The target is a zinc finger protein from Streptomyces.

Target sequence: MTEIVVYELDRPAAAPGGTQRRVRRVHVAPAAPGSHTVAGPRTLCGKDTFAMETTGLRPSEHPGEPWYPTEHASVACPDCDAVMEV

Starting antibody Fv, with the heavy chain (HC) and light chain (LC) each numbered sequentially: VH: EVKLVESGGGLVKLGGSLKLSCAASGFTFSSYAMSWVRQTPEKRLELVAAITENGAKTYYPDTVKGLFTISRDNAKNTLYLQMSRLKSEDTALYYCTRNLEENSANDALAYWGQGTSVTVSS VL: DIVLTQSTSSLSASLGDRVTITCRASQDVDDDLSWYQQRPDGTVKLLIYYADELYSGVPSRFSGSGSGTDYSLTITNLEQEDIATYFCQQYSATPPYTFGGGTKLEIK

The predicted pose of the binder on its target:
């Protein structure tokens, strides 16, 4: 099964170069049927992906590493992490 | 001046279909996510459909999933809601709404139209 | 689903009063909460977003406060035009983006 990392975004905030949305939480979703690049409708923890940012990160392409990007480790979803361990 | 004008409401029979339109002007339509919000006769508000700025993703609550279809035509600055198999509980005033910020899918609803009334009768 | 409870469904006050309308969420909504005014003619306007940010063009006698699960809208120097029903809405990061049941404000 292909999983895709998705970002739950925080509200817009002022930043150098304009308004930016920080990553509030990192989730993982199964890919949509027939795709390796499009996130399915729900994360492994059951949240709707409608408002989430789909990344190009697929955990299966990086065996032996955490499913989440290391720069976002502090906001990795614990429920998604628990499912990824099973 | 941002304007949202709904149309297409009316009286419809149980099990029937209806397509609502929302004509938008005064802003870059293709930059904003949009939603349909209905108000029941009991005055409760419910978001019944949402669509991202480019139309790539949609959302429906379970109450209308598989029955309502939101779409947009960014060339015509128009938002649509196709409603099918209408039930008495779909009787409501339907508002077209625009999100507050560009390219923001979870957001406050900064602009609301006047609403278009849908009455489902037996 | 996140349930928003506006415990007061109807409120009467006098011109010039200060009124506070509350909204309690069934779970933390991380300040992703807005307040709307619906006038008797059905016109709906955004008042407050992100719990305490005043939307452009809204009179400064409107203010929002709160965090976590408990939020409030305060109106000072109540005016006749403030006759309306007030709704809170949460738009936490994932849908459904639910509304409170509304608080109808009347001027006695």
């Amino acid at each position: 099964m292909t999983e895709i990392v998705v970002y739950e975004l925080d509200r817009p905030a002022a930043a150098p170069g304009g308004t930016q949305r920080r990553v509030r939480r990192v989730h993982v979703a199964p890919a949509a049927p027939g795709s390796h690049t499009v996130a399915g409708p729900r994360t492994l923890c059951g949240k709707d992906t409608f408002a989430m940012e789909t990344t190009g990160l697929r955990p299966s392409e990086h065996p032996g590493e955490p499913w989440y990007p290391t720069e976002h480790a502090s906001v990795a979803c614990p429920d998604c992490d628990a499912v990824m361990e099973v | 001046e941002v304007k949202l004008v709904e149309s297409g409401g009316g009286l419809v029979k149980l099990g029937g279909s209806l397509k609502l339109s929302c004509a938008a002007s005064g802003f870059t339509f293709s930059s904003y996510a949009m939603s349909w919000v209905r108000q029941t006769p009991e005055k409760r508000l419910e978001l019944v459909a949402a669509i991202t700025e480019n139309g790539a993703k949609t959302y429906y609550p379970d109450t209308v999933k598989g029955l309502f279809t939101i779409s947009r035509d960014n060339a015509k600055n128009t938002l649509y809601l196709q409603m099918s198999r209408l039930k008495s509980e779909d009787t409501a005033l339907y508002y077209c709404t625009r999100n507050l910020e560009e390219n923001s899918a979870n957001d406050a609803l900064a602009y609301w139209g006047q609403g278009t009334s849908v009455t489902v009768s037996s | 689903d996140i349930v928003l409870t506006q415990s007061t469904s109807s409120l009467s006050a006098s011109l010039g009063d200060r009124v506070t309308i509350t909204c309690r969420a069934s779970q933390d909504v991380d300040d992703d909460l807005s307040w709307y005014q619906q006038r008797p003619d059905g016109t709906v306007k955004l008042l407050i977003y992100y719990a305490d940010e005043l939307y452009s063009g809204v009179p400064s006698r409107f203010s929002g406060s709160g965090s976590g699960t408990d939020y409030s809208l305060t109106i000072t120097n109540l005016e006749q035009e403030d006759i309306a029903t007030y709704f809170c809405q949460q738009y936490s990061a994932t849908p459904p983006y639910t509304f409170g049941g509304g608080t109808k404000l009347e001027i006695k």

All structures and effects on binding described here were computed, and none has been tested experimentally.

## Design 1: LC Y97L

LC Y97L, in CDR-L3, was predicted to be deleterious. The tyrosine had only grazed target F50 and A51, yet with leucine the complex could not be modelled reliably. The ring may have supported the interface more than its sparse contacts suggested.

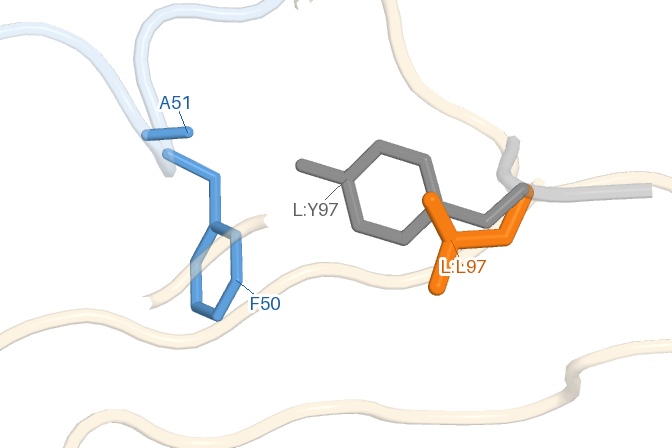
LC Y97L near target F50 and A51, with the old side chain gray, the new one orange and target residues blue. Each close-up shows one of several predicted models, with close polar atoms joined by dashes; the discussion ignores those that don't recur across predictions.

## Design 2: LC A93K

The modelled interaction got weaker with LC A93K in CDR-L3. Lysine kept alanine's contact with target E8 but also reached target R24, bringing two positive charges together. LC D32 lost its salt bridge to R24, and LC D30 and Y50 lost packing, suggesting that the longer side chain disturbed its neighbours.

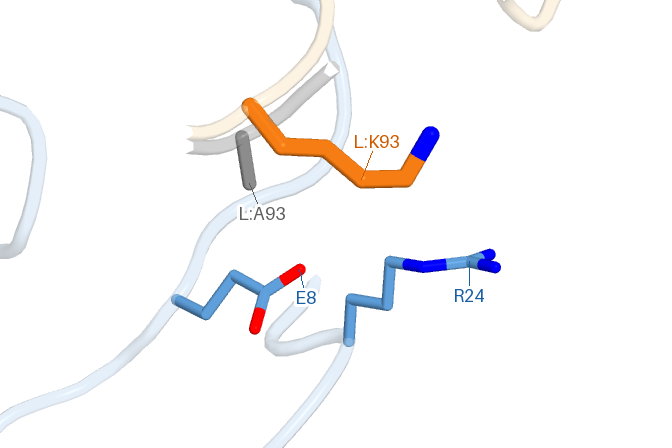
LC A93K with target E8 and R24.

## Design 3: HC T58I/LC S92H

HC T58I/LC S92H, in CDR-H2 and CDR-L3, gave a predicted gain and became the baseline. Before and after, HC position 58 only brushed target F50, and LC position 92 target R24. HC K57 lost hydrogen bonds to the backbone of target T49 and F50, and LC D30 stopped packing against R24, so the contacts did not explain the gain.

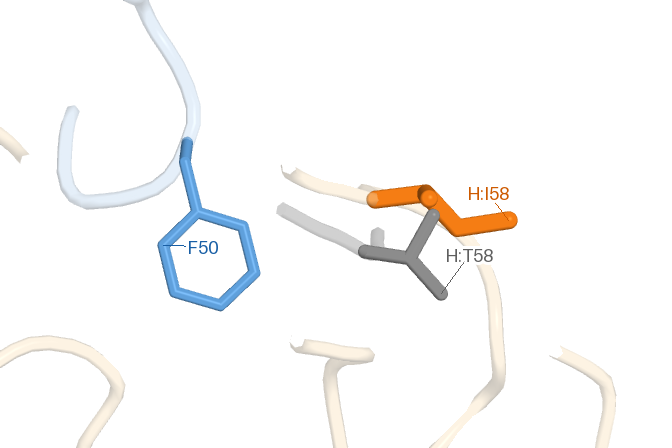
HC T58I beside target F50.

## Design 4: HC S104V

HC S104V, in CDR-H3, was predicted to stabilize the complex and was carried forward. Serine had made marginal contact with target R21, whereas valine packed against target P12, as HC E101 now did too. A small hydrophobic side chain probably suited the nonpolar proline ring.

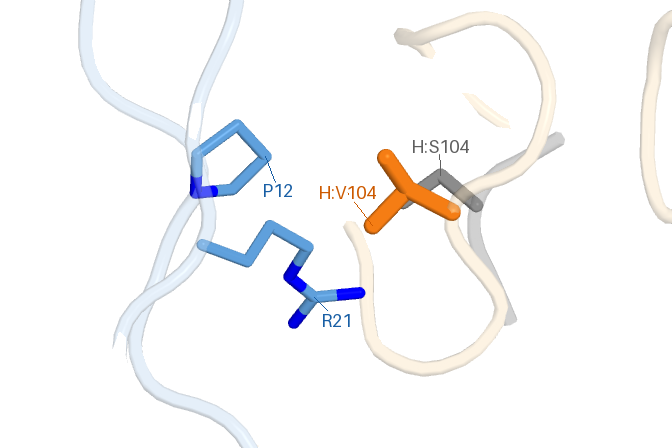
HC S104V with target P12 and R21.

## Design 5: HC K57V/LC D30W

A large predicted loss followed HC K57V/LC D30W. In CDR-H2, valine still lay against target F50 but lacked lysine's hydrogen bond to the backbone of target M52. In CDR-L1, tryptophan removed a negative charge near target D10 but scarcely reached target R24. The lost bond or the added bulk could have been responsible.

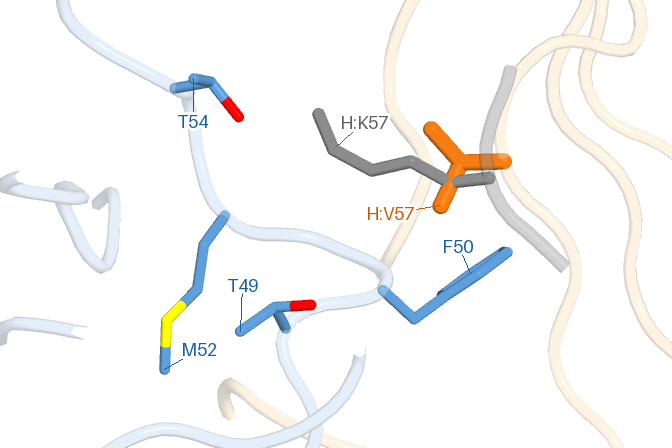
HC K57V with target T49, F50, M52 and T54.

## Design 6: HC Y59K

With HC Y59K in CDR-H2, the antibody was predicted to bind much more weakly. Tyrosine had packed against target D48 and F50, while lysine yielded no reliable model of the complex. A flexible, charged chain was probably a poor substitute for an aromatic face beside F50, even with an aspartate nearby.

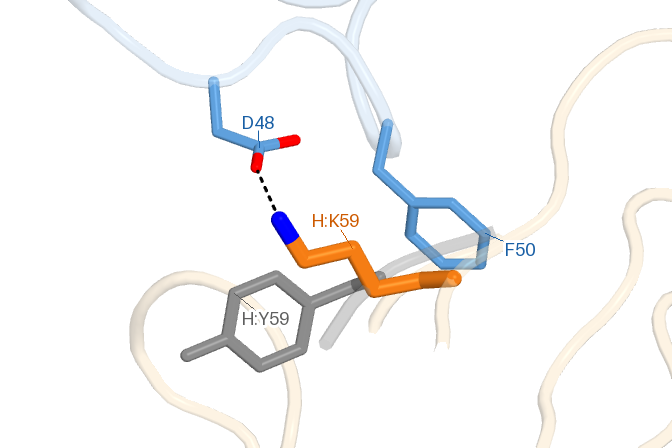
HC Y59K with target D48 and F50.

## Design 7: LC D30E

LC D30E was predicted to be neutral and was not kept. Aspartate had sat near the like-charged target D10, whereas the longer glutamate formed a salt bridge with target R24. LC E53 also paired with target R11, but HC V104 shifted from target P12 to R21, so the changes may have cancelled out.

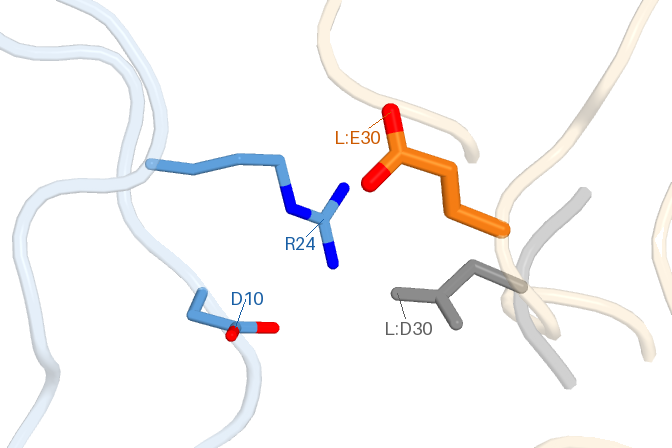
LC D30E with target D10 and R24.

## Design 8: LC Y50W/Y97I

LC Y50W/Y97I was predicted to destabilize the complex severely. In CDR-L2, tryptophan extended tyrosine's packing from target R11 to P12, but isoleucine at 97 lost the baseline's contact with target F50. HC V104 also left P12, and HC N106 lost its hydrogen bond to target R21. The result echoed LC Y97L, although the tryptophan may have contributed.

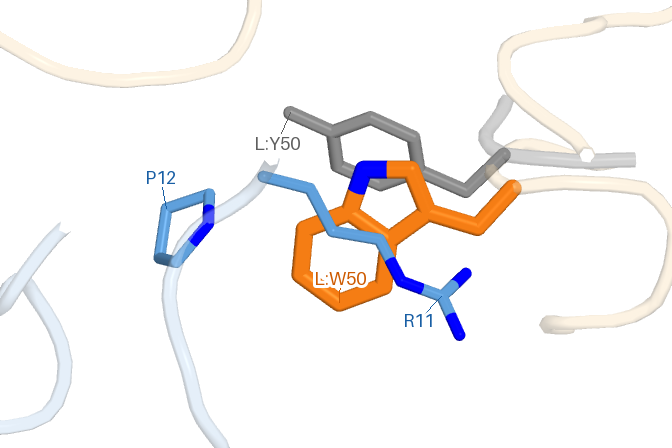
LC Y50W with target R11 and P12.

## Design 9: LC V29I/T94S

LC V29I/T94S was predicted to bind more tightly and became the new baseline. Position 29, in CDR-L1, had no consistent target contact with either residue. In CDR-L3, threonine had only skimmed target K47, D48 and M52, while serine packed against D48 and hydrogen-bonded to its backbone. Dropping the methyl group may have let the hydroxyl approach, though neither mutation was tried alone.

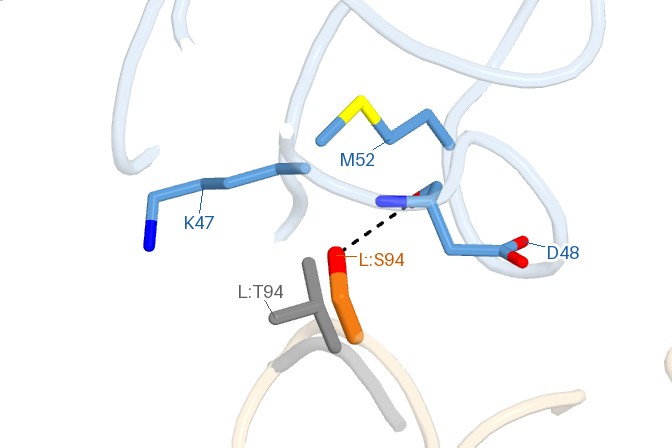
LC T94S with target K47, D48 and M52.

## Design 10: LC D30N/A93V

LC D30N/A93V weakened the modelled interaction. Neutral asparagine relieved the charge repulsion with target D10 but gave up the salt bridge that aspartate made with target R24 in this baseline. Valine contacted target E8 just as alanine had, and LC H92 lost a hydrogen bond to R24. A looser hold on that arginine was a plausible cause.

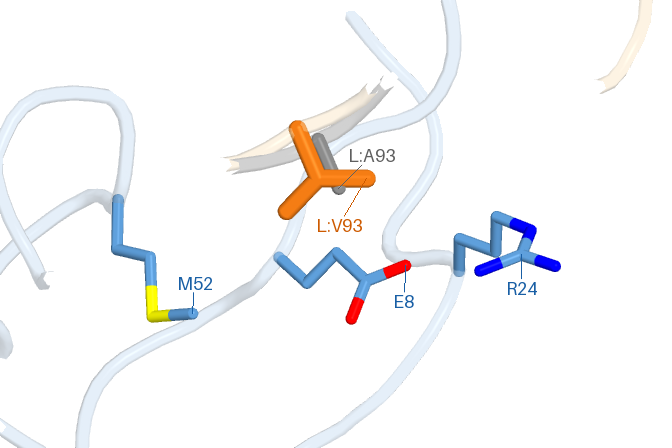
LC A93V with target E8, R24 and M52.

## Design 11: LC A93I

LC A93I also produced a predicted loss. Isoleucine retained the contact with target E8 and added one with R24, so extra packing did not help. Since both charged and hydrophobic replacements fared worse on their own, size seemed the likelier constraint at this position.

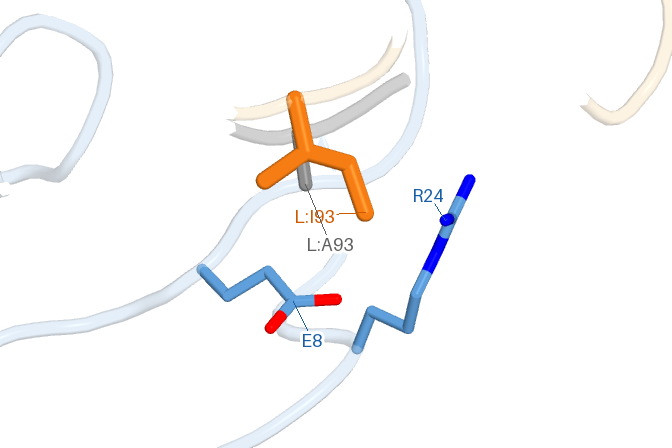
LC A93I with target E8 and R24.

## Design 12: HC V104D/LC S94Y

HC V104D/LC S94Y was predicted to be strongly deleterious. Aspartate exchanged packing on target P12 for a salt bridge with target R21, while HC N106 lost its bond to that arginine. Tyrosine reached target E8, K47 and M52 but gave up serine's bond to the target D48 backbone. HC E101 and LC Y97 also lost packing, and the new contacts apparently could not compensate.

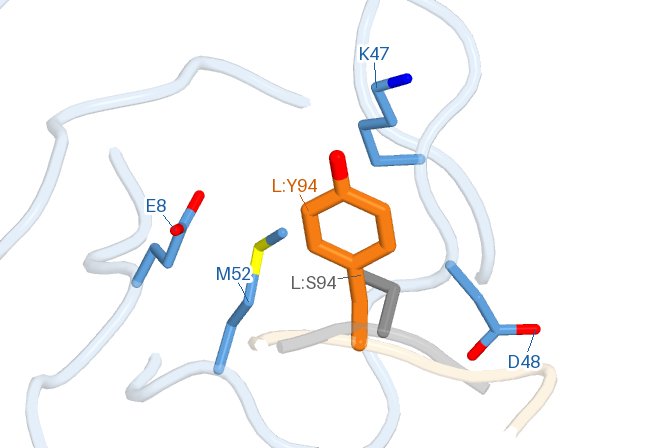
LC S94Y with target E8, K47, D48 and M52.

## Design 13: HC Y59H/LC Y97E

The modelled interaction became far weaker with HC Y59H/LC Y97E. Histidine preserved packing on target F50 and added a hydrogen bond to target D48. Glutamate, however, lost tyrosine's contact with F50, and HC N106 no longer bonded to target R21. A carboxylate would be poorly suited to covering a phenyl ring, though the two mutations' effects could not be separated.

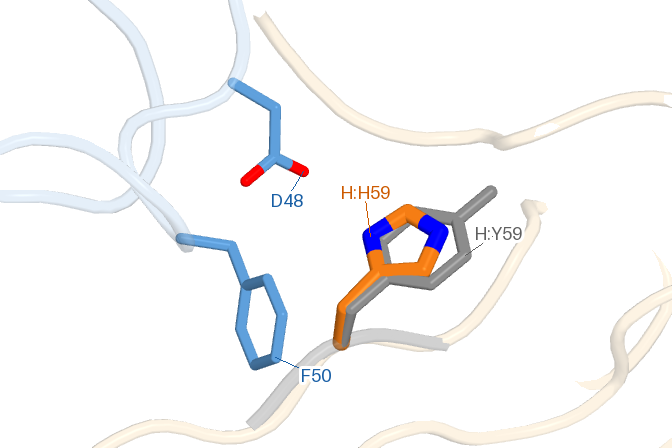
HC Y59H with target D48 and F50.

## Design 14: LC Y50N/Y97H

LC Y50N/Y97H brought a large predicted loss. Asparagine still contacted target R11, but histidine did not maintain tyrosine's packing on target F50, and HC E101 left target P12. If position 97 was responsible, a smaller, more polar ring was not enough to replace tyrosine.

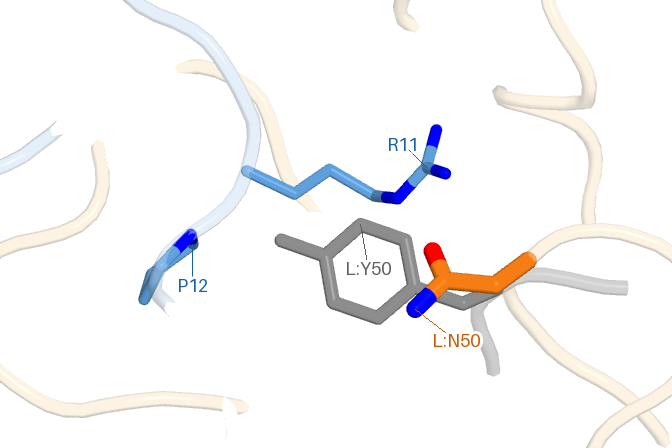
LC Y50N with target R11 and P12.

## Design 15: HC A50V/LC E53L

HC A50V/LC E53L was predicted to bind far more weakly. In CDR-H2, valine touched target F50 as alanine had, but LC Y97 lost that contact, possibly through crowding. In CDR-L2, leucine removed the salt bridge to target R11 and made no lasting contact instead. A regained bond from HC K57 to the F50 backbone did not offset these changes.

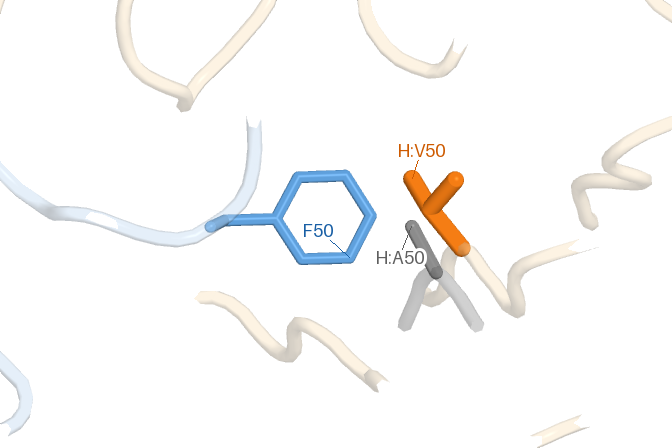
HC A50V beside target F50.

## Design 16: LC D30R

LC D30R left predicted binding essentially unchanged, and the baseline stayed. Reversing the charge created a salt bridge with target D10 but replaced the one to target R24 with like-charge contact. LC D32 and H92 also lost their bonds to R24. Lying between opposite charges, this position seemed to trade one partner for the other.

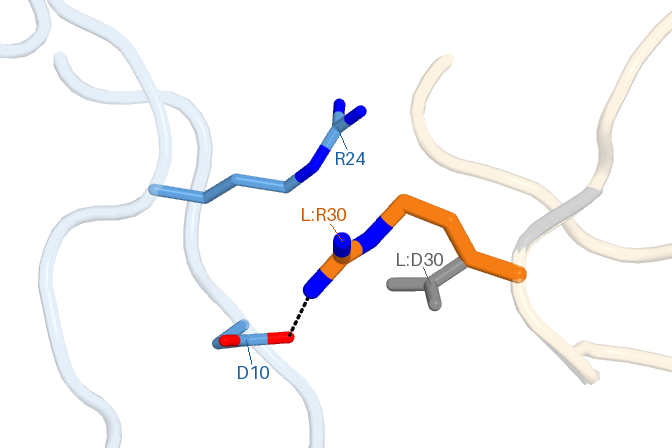
LC D30R with target D10 and R24.

## Design 17: LC Y50R

LC Y50R was predicted to destabilize the complex. Tyrosine had packed against target R11, whereas arginine put a like charge beside it while hydrogen-bonding to the backbone of target P12. HC E101 also lost its packing on P12. These costs appeared to outweigh new salt bridges from HC D62 to target R42 and from LC D30 to R11.

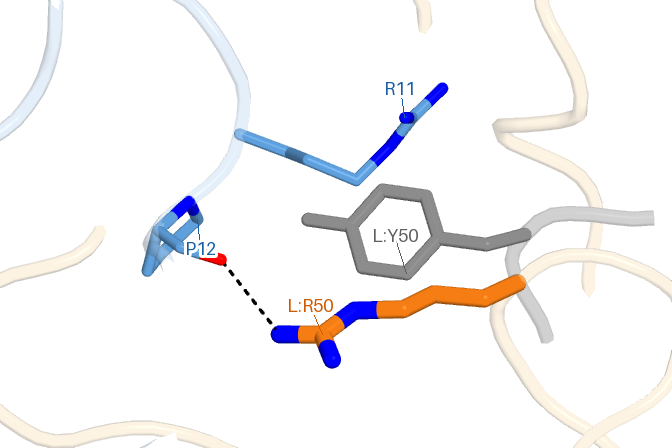
LC Y50R with target R11 and P12.

## Design 18: LC Y50D/S94Y

LC Y50D/S94Y made the modelled interaction much weaker. Aspartate replaced packing on target R11 with a salt bridge, and HC D107 formed another to the same arginine. Tyrosine at 94 contacted target K47 but again forfeited the bond to the target D48 backbone, while HC E101 left target P12. As in design 12, added charge pairing did not rescue a design carrying LC S94Y.

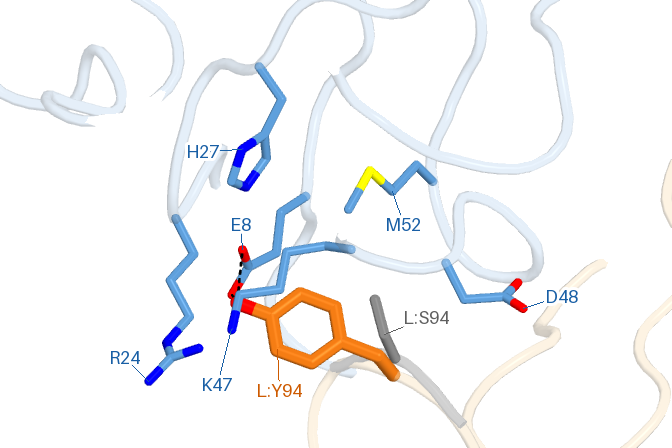
LC S94Y with target E8, R24, H27, K47, D48 and M52.

## The final design and the target's preferences

Design 9 was the best overall, combining HC T58I/S104V with LC V29I/S92H/T94S. It was modelled with confidence and predicted to bind far more tightly than the starting antibody.

Final sequence: VH: EVKLVESGGGLVKLGGSLKLSCAASGFTFSSYAMSWVRQTPEKRLELVAAITENGAKIYYPDTVKGLFTISRDNAKNTLYLQMSRLKSEDTALYYCTRNLEENVANDALAYWGQGTSVTVSS VL: DIVLTQSTSSLSASLGDRVTITCRASQDIDDDLSWYQQRPDGTVKLLIYYADELYSGVPSRFSGSGSGTDYSLTITNLEQEDIATYFCQQYHASPPYTFGGGTKLEIK

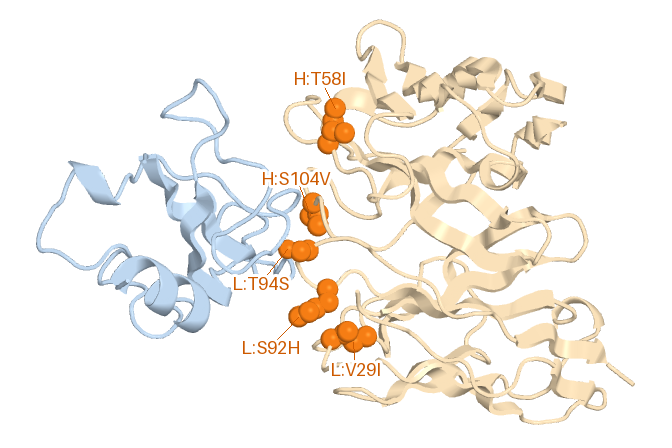
The final complex, with the target pale blue, the antibody pale orange and side chains that differ from the start as orange spheres.

The predictions favored enclosing target F50 with the small HC A50, T52 and A105, the aromatic HC Y59 and LC Y97, and LC P95. Every design that replaced either tyrosine fared worse, though most carried a second mutation. Nearby, they favored side chains able to bond to the target backbone: HC K57 for M52 and the compact LC S94 for D48.

Target P12 was best served by hydrophobic packing from HC V104, with HC N106 bonding to target R21. Target R11 was met by the ring of LC Y50 and the acidic LC E53. Target R24 paired with the acidic LC D30 and D32 and the polar LC H92, although position 30 also tolerated glutamate or arginine.

The models argued against anything larger than alanine at LC 93, a positive charge at LC 50 and, less certainly, bulk at LC 94. New salt bridges brought no predicted gain when existing packing or hydrogen bonds were lost along with them.